Side-chain substitutions in a minibinder against a bacterial TIGR00725 family protein

The surface that this binder covers on its target, a bacterial TIGR00725 family protein, is largely hydrophobic: strands rich in leucine, isoleucine and valine, bordered by helices and a few acidic side chains. The 64-residue binder lays two helices against it and pairs its C-terminal strand with two target strands.

Target sequence: MGPGEKATETDLHNAYQLGKRIALEGWILLTGGRNVGVMDAASKGAKSANGLTLGILPTEKSNSISEAVDIAIFTDMGNARNNINVLTSDVVIACGMGAGTASEIALALKADKQVILWTDDAQSRAFFQKLMPDHVYVADSWESAIATAKKILA

Starting binder sequence: PTPDERADAMADPIALVILRASRKGLPGLKEIIFRRFPPDLRRRTERFLESGNINERIRIIEVF

Predicted starting complex, target first:
């Protein structure tokens, strides 16, 4: 059971739409690559729009890969691989909130990355916005998330 | 697009991901396991890495 199994149904729906819209923009989707939660939903969304999907995975071999991941990179680093995902990306989008999500947001902020935070959890939004107000953007729809990503990448 | 153009369009972003991950302290290419690559795609990816002609304008978005 991975961290993605605690994602809400809303988080999964939002992740699917994000993946789809990222692909429609011609951007490359990167996830943790596993077959659960936001990772799986975003990858499936991107594939619905014929996007290219990459996963950087915590294990050394192919079990539990999302069926929607085109290219899987195995690290055998466990959760430490999250830092590689962050550092490889141009922009990170967090969907929902939990310990894994919070830790990866913190990694992204430490790496001076821009973070788009899409969660119903008002306390976590307020916390991260206060922590680094010039790096944390709040989204409330896929439209606002994509528009913000475009602004950051401009 | 031709089959070659489609294969290169896939190989270029894969090479970019590998290049960026390597720069951030990931062990060299030998430590990355490519389990589902067709042989031609891996070779094309290696050519992008060797040549250095990687399109840095490709945008990579992580969702988590």

All structures and binding outcomes described here are computed predictions, not measurements. Each step makes one or two substitutions in the best design so far and is compared with that design.

1. What does Ala21Glu do in the binder's first helix? Prediction: It is expected to reduce affinity greatly, and the starting design stays. Ala21 only grazes target Ile84 and Thr88, and with glutamate the binder cannot be placed reliably. A likely reason is the cost of removing water from a charged group beside a mostly nonpolar target helix.

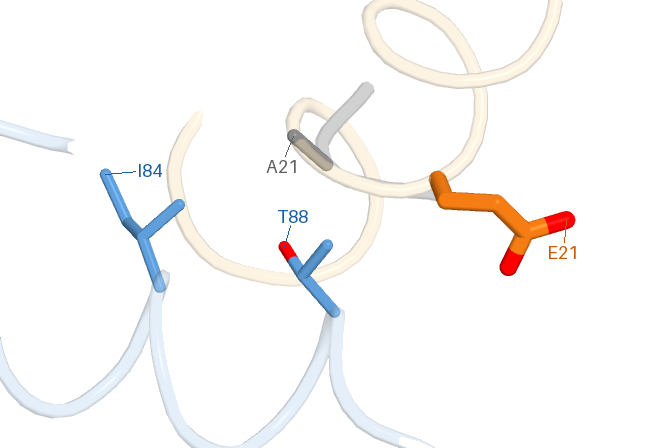
Ala21Glu beside target Ile84 and Thr88, with the old side chain gray, the new one orange and target residues blue. Here and below, any dashes link polar atoms that lie close in one sampled model; the text goes by what most predictions agree on, which may be fewer bonds.

2. How does Ile60Phe fare in the binder's strand? Prediction: It comes out ahead and becomes the best design so far. Phenylalanine keeps isoleucine's contacts with target Leu30 and Ser89, reaches Ile28 and Thr88, and adds a backbone hydrogen bond to Val91. Contacts also shift elsewhere, with binder Val17 meeting target Ile73. The ring may fit this hydrophobic patch more closely.

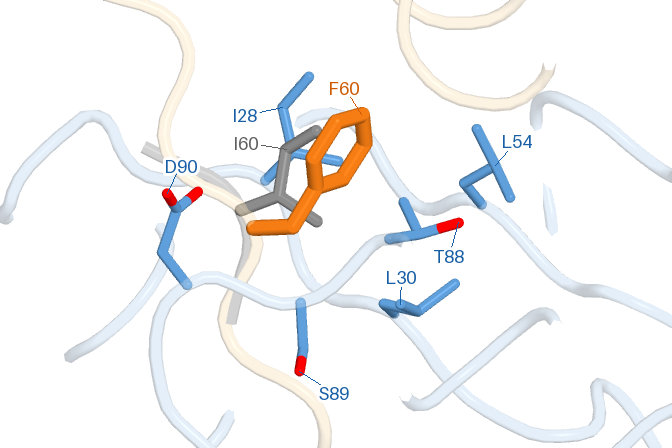
Ile60Phe among target Ile28, Leu30, Thr88 and Ser89.

3. What about an aromatic ring in the first helix, Met10Phe? Prediction: Computed binding is essentially unchanged, so methionine stays. Both side chains lie against target Ile71, and the ring also touches Leu52 and Asp70. Covering more surface does not by itself make a better design.

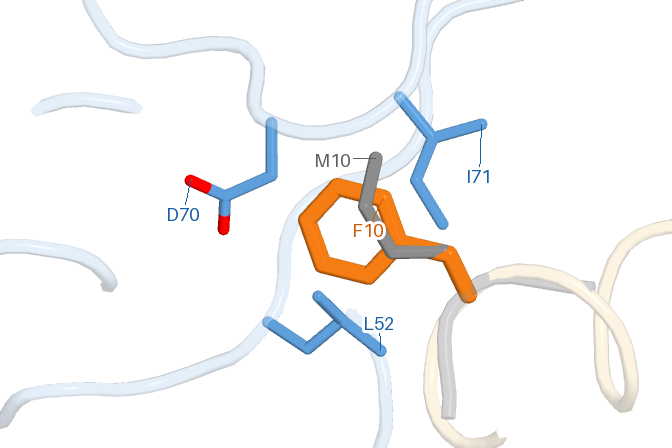
Met10Phe near target Leu52, Asp70 and Ile71.

4. Does moving a methyl branch, Ile33Leu, matter in the second helix? Prediction: The substitution is computed to be favorable and is carried forward. Leucine retains the contact with target Ile73 and adds Thr75, while binder Pro13, Ile14 and Ala21 gain contacts too. The new shape may help both helices settle against the target.

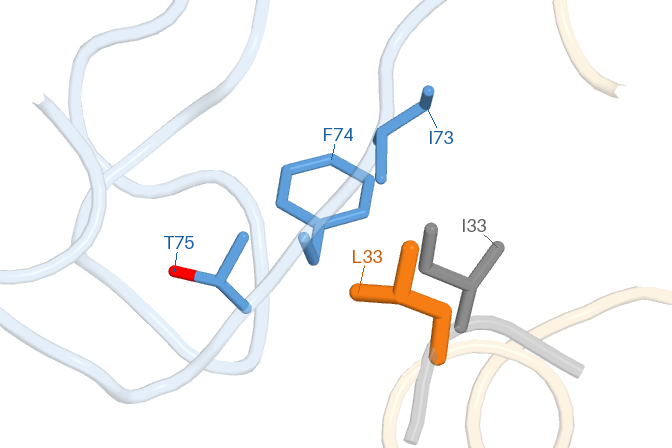
Ile33Leu beside target Ile73, Phe74 and Thr75.

5. What follows when Glu62Leu removes a charge from the strand? Prediction: The variant scores level with the best design so far and is set aside. Leucine avoids glutamate's like-charge approach to target Glu104, preserves the backbone pairing, and adds contacts with target Val86 and Ser89. These contacts do not explain why nothing is gained.

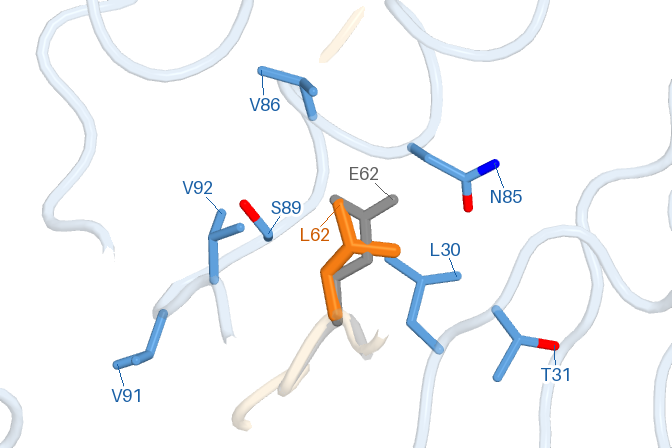
Glu62Leu among target Leu30, Asn85, Val86 and Ser89.

6. How do Pro13Ala in the first helix and Phe64Asn at the C-terminus act together? Prediction: The pair is predicted to impair binding and is dropped. Alanine loosens proline's contacts with target Ile28 and Ile71. Asparagine keeps the backbone pairing and hydrogen-bonds to target Glu104, but gives up the ring's packing against Val92, Ala94, Thr101 and Ile105. Lost packing is a plausible cause, though this step cannot apportion it.

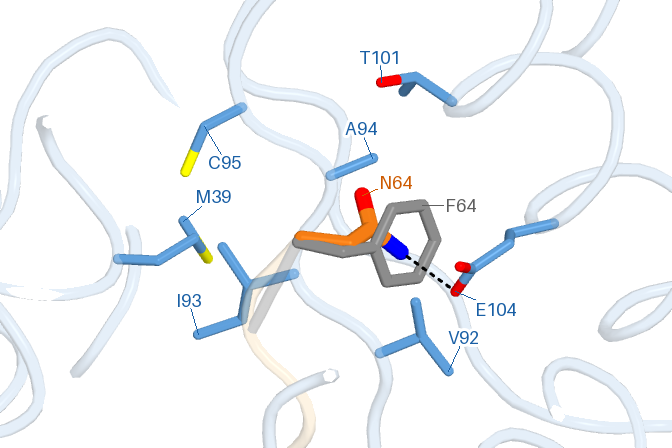
Phe64Asn near target Val92, Ala94, Thr101 and Glu104.

7. What happens when Phe60Leu makes this strand position aliphatic again? Prediction: Expected affinity is about the same, and Phe60 stays. Leucine keeps target Ile28 and Leu54 but loses Leu30, Thr88 and the backbone bond to Val91. The ring therefore seems dispensable. Perhaps what matters is that leucine and phenylalanine, unlike isoleucine, do not branch right next to the backbone.

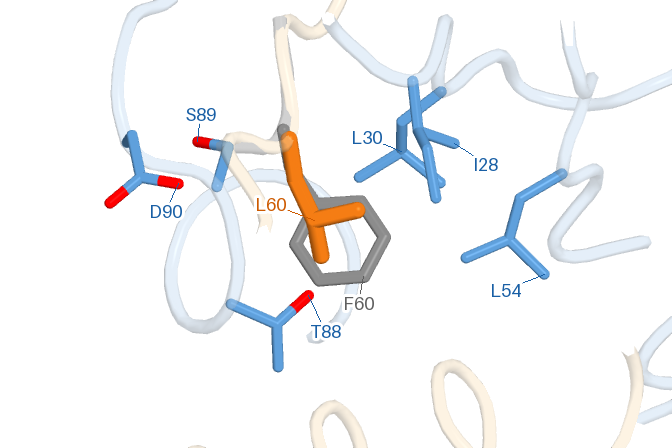
Phe60Leu among target Ile28, Leu30, Leu54 and Thr88.

8. How does the design respond to Arg20Val in the first helix? Prediction: It scores far below the best design so far, so arginine is retained. Arg20 forms a salt bridge with target Asp90 and a hydrogen bond to the backbone of Thr88. Valine's short, nonpolar side chain can supply neither, which may be why the variant has no dependable modelled position.

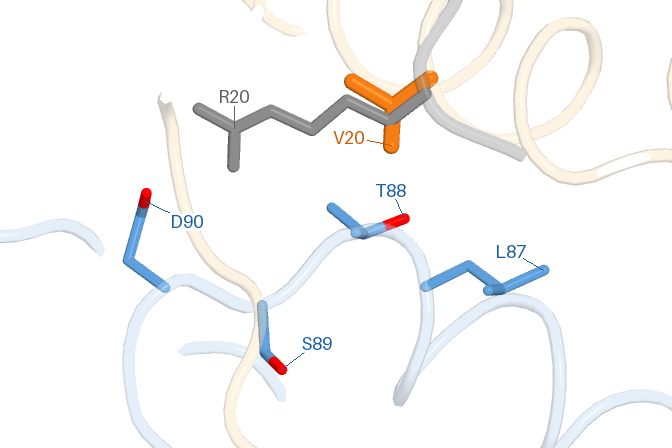
Arg20Val, overlaid on the earlier design's pose, near target Thr88 and Asp90.

9. What is the effect of ending the strand with an acid, Phe64Asp? Prediction: The change is computed to be roughly neutral and is not kept. Aspartate loses the ring's hydrophobic contacts and sits near the like charge of target Glu104, but hydrogen-bonds to Thr101. Backbone bonds to target Ile93 and Cys95 persist, suggesting that the main chain does much of the work here.

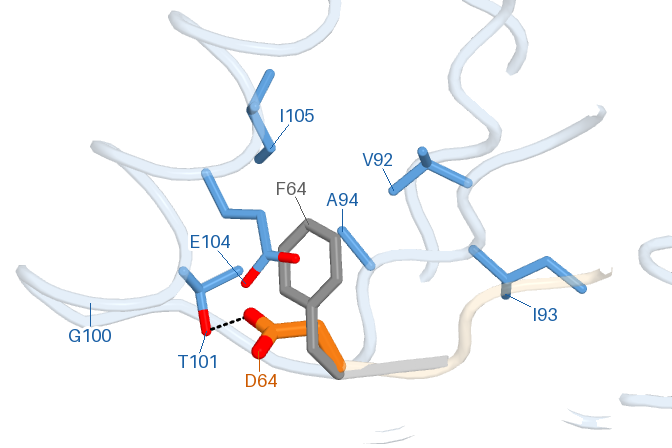
Phe64Asp near target Ile93, Thr101 and Glu104.

10. And Arg59Met, at the start of the strand? Prediction: This variant comes out far behind and is discarded. Arg59 rests against target Trp27 and Asp90 while its backbone pairs with Ile28; with methionine, no trustworthy complex emerges. Methionine is long but uncharged, so a positive charge may be what suits this aromatic and acidic neighborhood.

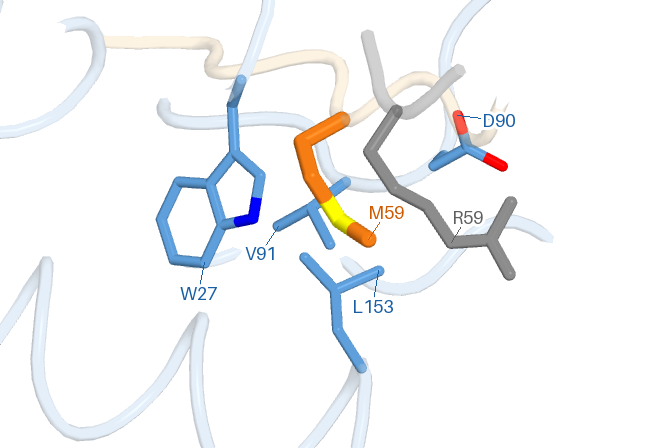
Arg59Met, overlaid on the earlier design's pose, near target Trp27, Asp90 and Leu153.

11. What comes of combining Ala21Leu with Phe64Asn? Prediction: The result is a near tie, and the pair is not adopted. Leucine keeps alanine's contact with target Leu87 and extends to Ile84, while asparagine again trades hydrophobic packing for a hydrogen bond to target Glu104. The effects could cancel, or both could be small.

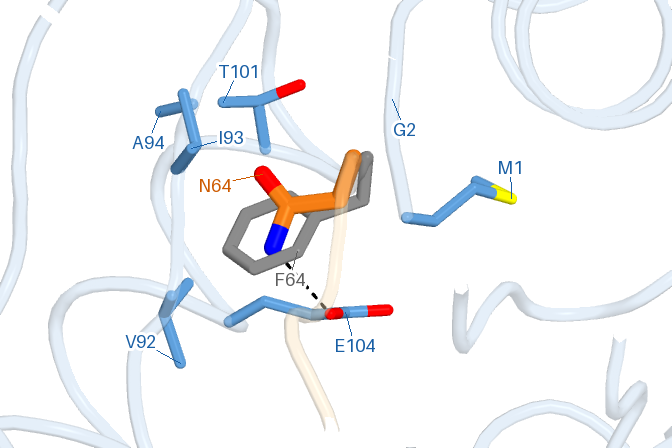
Phe64Asn with target Val92, Ile93, Thr101 and Glu104.

12. What if Ala21Leu comes with Phe34Leu in the second helix? Prediction: This pair is expected to enhance affinity, and both substitutions are carried forward. Leu21 again spans target Ile84 and Leu87, a sensible nonpolar match. Binder position 34 has no lasting target contact before or after, although nearby Phe37 now meets target Ile73. An indirect effect on helix packing is possible, and neither substitution can take sole credit.

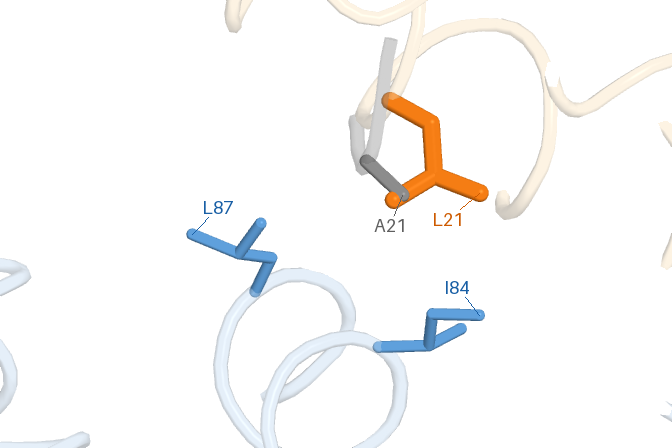
Ala21Leu beside target Ile84 and Leu87.

13. Where does Ile14Ala in the first helix, together with Phe64Asn, leave the design? Prediction: It falls far behind, and neither change is kept. Ile14 normally lies against target Ile71, and Phe64 against the patch around target Val92 and Ile105, but the variant's placement is too uncertain to read contacts from. The earlier tolerance at position 64 casts suspicion on shortening Ile14.

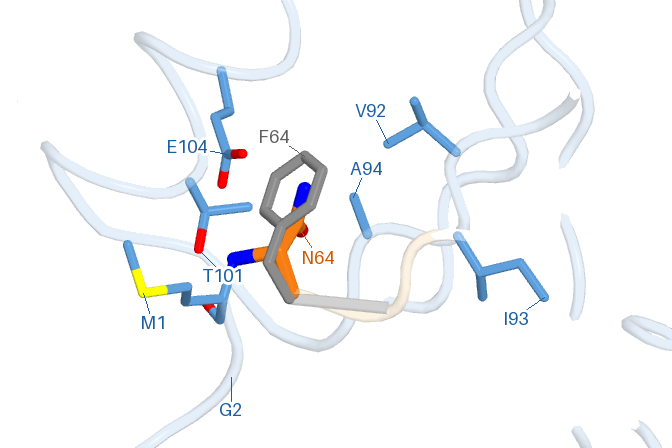
Phe64Asn shown with target Val92, Ala94 and Glu104.

14. How do the neighboring substitutions Ile32Leu and Leu33Gln fare in the second helix? Prediction: They are computed to be strongly unfavorable and are dropped. Binder position 32 only brushes the target with either side chain. Gln33 still touches target Ile73 and adds a hydrogen bond to the backbone of Phe74, but binder Leu21 loses target Leu87 and binder Phe37 loses target Ile73. A polar amide may be a poor replacement for leucine here, although it is not tested alone.

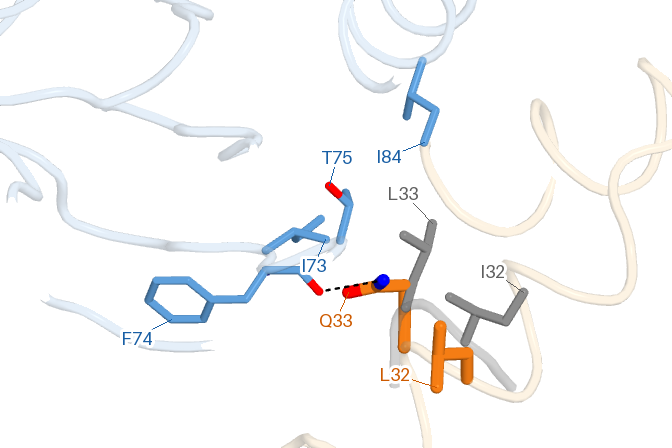
Ile32Leu and Leu33Gln near target Ile73, Phe74 and Thr75.

15. What do Arg36Asn, in the loop after the second helix, and Val63Ser, in the strand, do together? Prediction: A large drop in affinity is expected, so both are rejected. Asparagine keeps target Phe74 but loses arginine's salt bridge and hydrogen bond to Glu60. Serine preserves backbone pairing with target Leu30 but gives up valine's packing against Leu18 and Leu29. Either loss, or both, could be responsible.

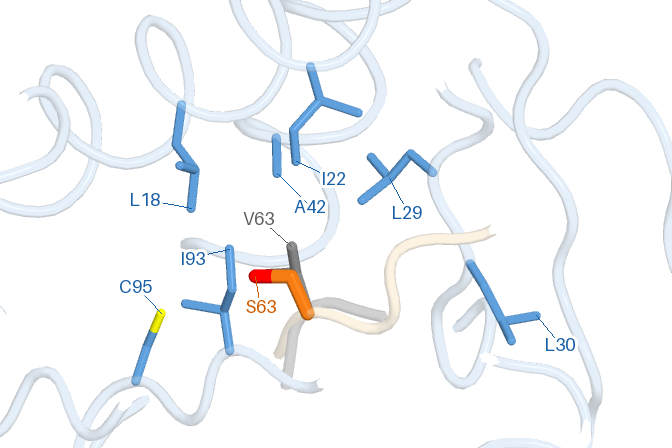
Val63Ser among target Leu18, Leu29 and Leu30.

16. What results from Arg35His in the second helix plus the charge reversal Glu62Lys? Prediction: The variant scores below the best design so far and is set aside. Histidine loses arginine's faint contacts with target Thr75 and Asp76. Lysine keeps the strand pairing, adds target Thr31 and forms a salt bridge with Glu104. That looks attractive, so the contacts do not readily explain the decline.

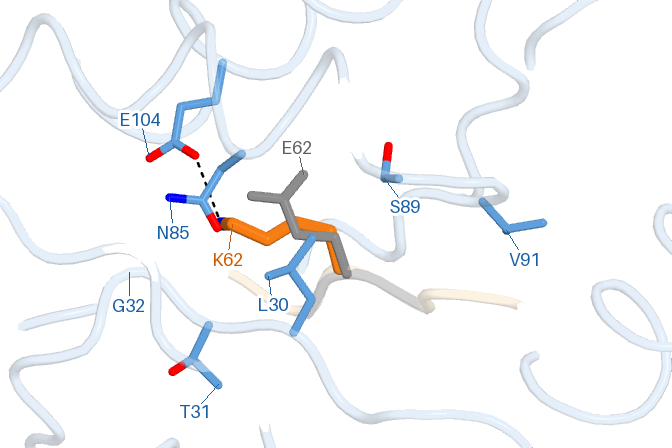
Glu62Lys near target Thr31, Asn85 and Glu104.

17. Does it matter which basic residue starts the strand, as in Arg59Lys? Prediction: Modelled binding holds steady, and arginine stays. Lysine makes the same contacts with target Trp27, Asp90 and Leu153, and the same backbone pairing with Ile28. Set beside methionine in step 10, this suggests that the positive charge is the important feature.

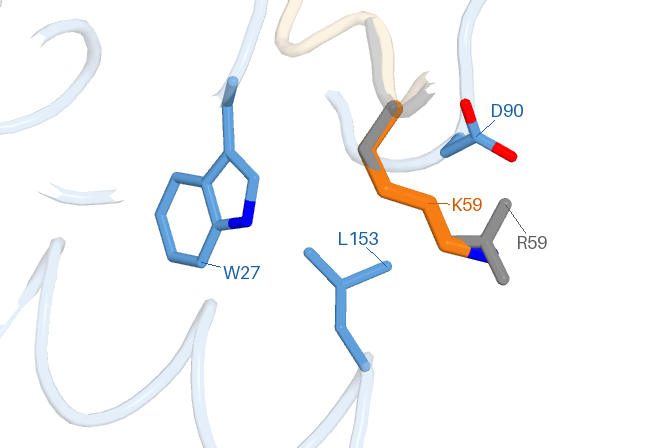
Arg59Lys beside target Trp27, Asp90 and Leu153.

18. What does Phe64Asn do alone? Prediction: It makes little difference to expected affinity and is not adopted. The ring's hydrophobic packing goes, but asparagine keeps the backbone pairing and hydrogen-bonds to target Met1, Gly2 and Glu104. Since step 13 starts from this same design, its large decline points to Ile14Ala, alone or in combination.

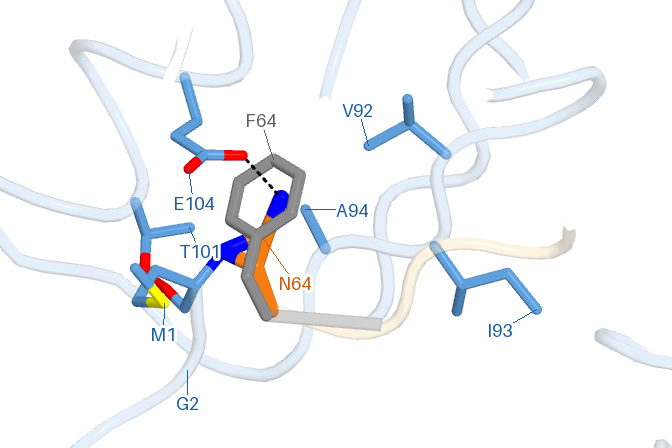
Phe64Asn near target Met1, Gly2 and Glu104.

19. And what does Pro13Ala do alone? Prediction: The two designs score about equally, so proline remains. Alanine has less contact with target Ile28, while binder Arg6 picks up target Gly51, Leu52 and a salt bridge with Asp70, perhaps in compensation. Both substitutions of step 6 are thus tolerated singly, so their joint cost may reflect the combination or the earlier design that carries them.

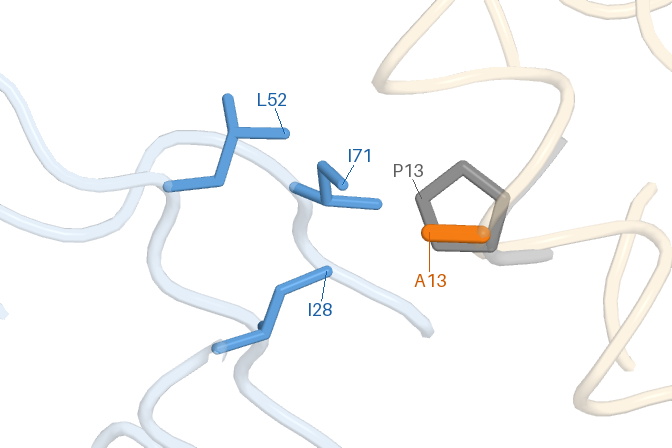
Pro13Ala near target Ile28, Leu52 and Ile71.

The best design overall is the one from step 12, carrying Ala21Leu, Ile33Leu, Phe34Leu and Ile60Phe. It comes out far ahead of the start in the prediction, with a confidently modelled interface.

Final binder sequence: PTPDERADAMADPIALVILRLSRKGLPGLKEILLRRFPPDLRRRTERFLESGNINERIRFIEVF

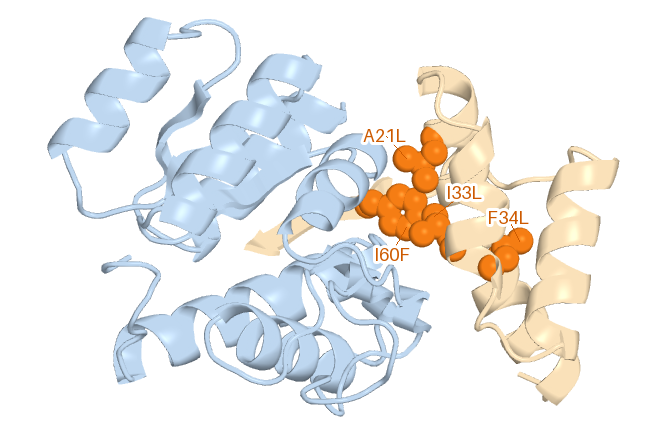
The final complex, with the target pale blue, the binder pale orange and side chains that differ from the start as orange spheres.

What, then, does this target want from a binder? The predictions favor a strand at binder positions 59 to 64 whose backbone pairs with target Ile28 and Leu30 on one side and the stretch from Asp90 to Cys95 on the other. Along it, they favor arginine or lysine at 59 and phenylalanine or leucine at 60. Nonpolar Ile61 and Val63 look worth keeping, though the first is never varied and the second changes only in a pair. Position 62 accepts glutamate or leucine, and position 64 tolerates asparagine or aspartate with its backbone bonds intact.

Away from the strand, the predictions favor binder Arg20 facing target Asp90, and aliphatic side chains on the hydrophobic patches: Ile14 against target Ile71, Leu33 against target Ile73, and Leu21, accompanied by Leu34, against target Ile84 and Leu87. Binder Arg36 may also contribute through target Glu60. They disfavor an acid at 21, the uncharged replacements tried at 20 and 59, and probably a small side chain at 14 or polar ones at 33 and 63. An added contact, hydrogen bond or salt bridge is no guarantee of stronger predicted binding.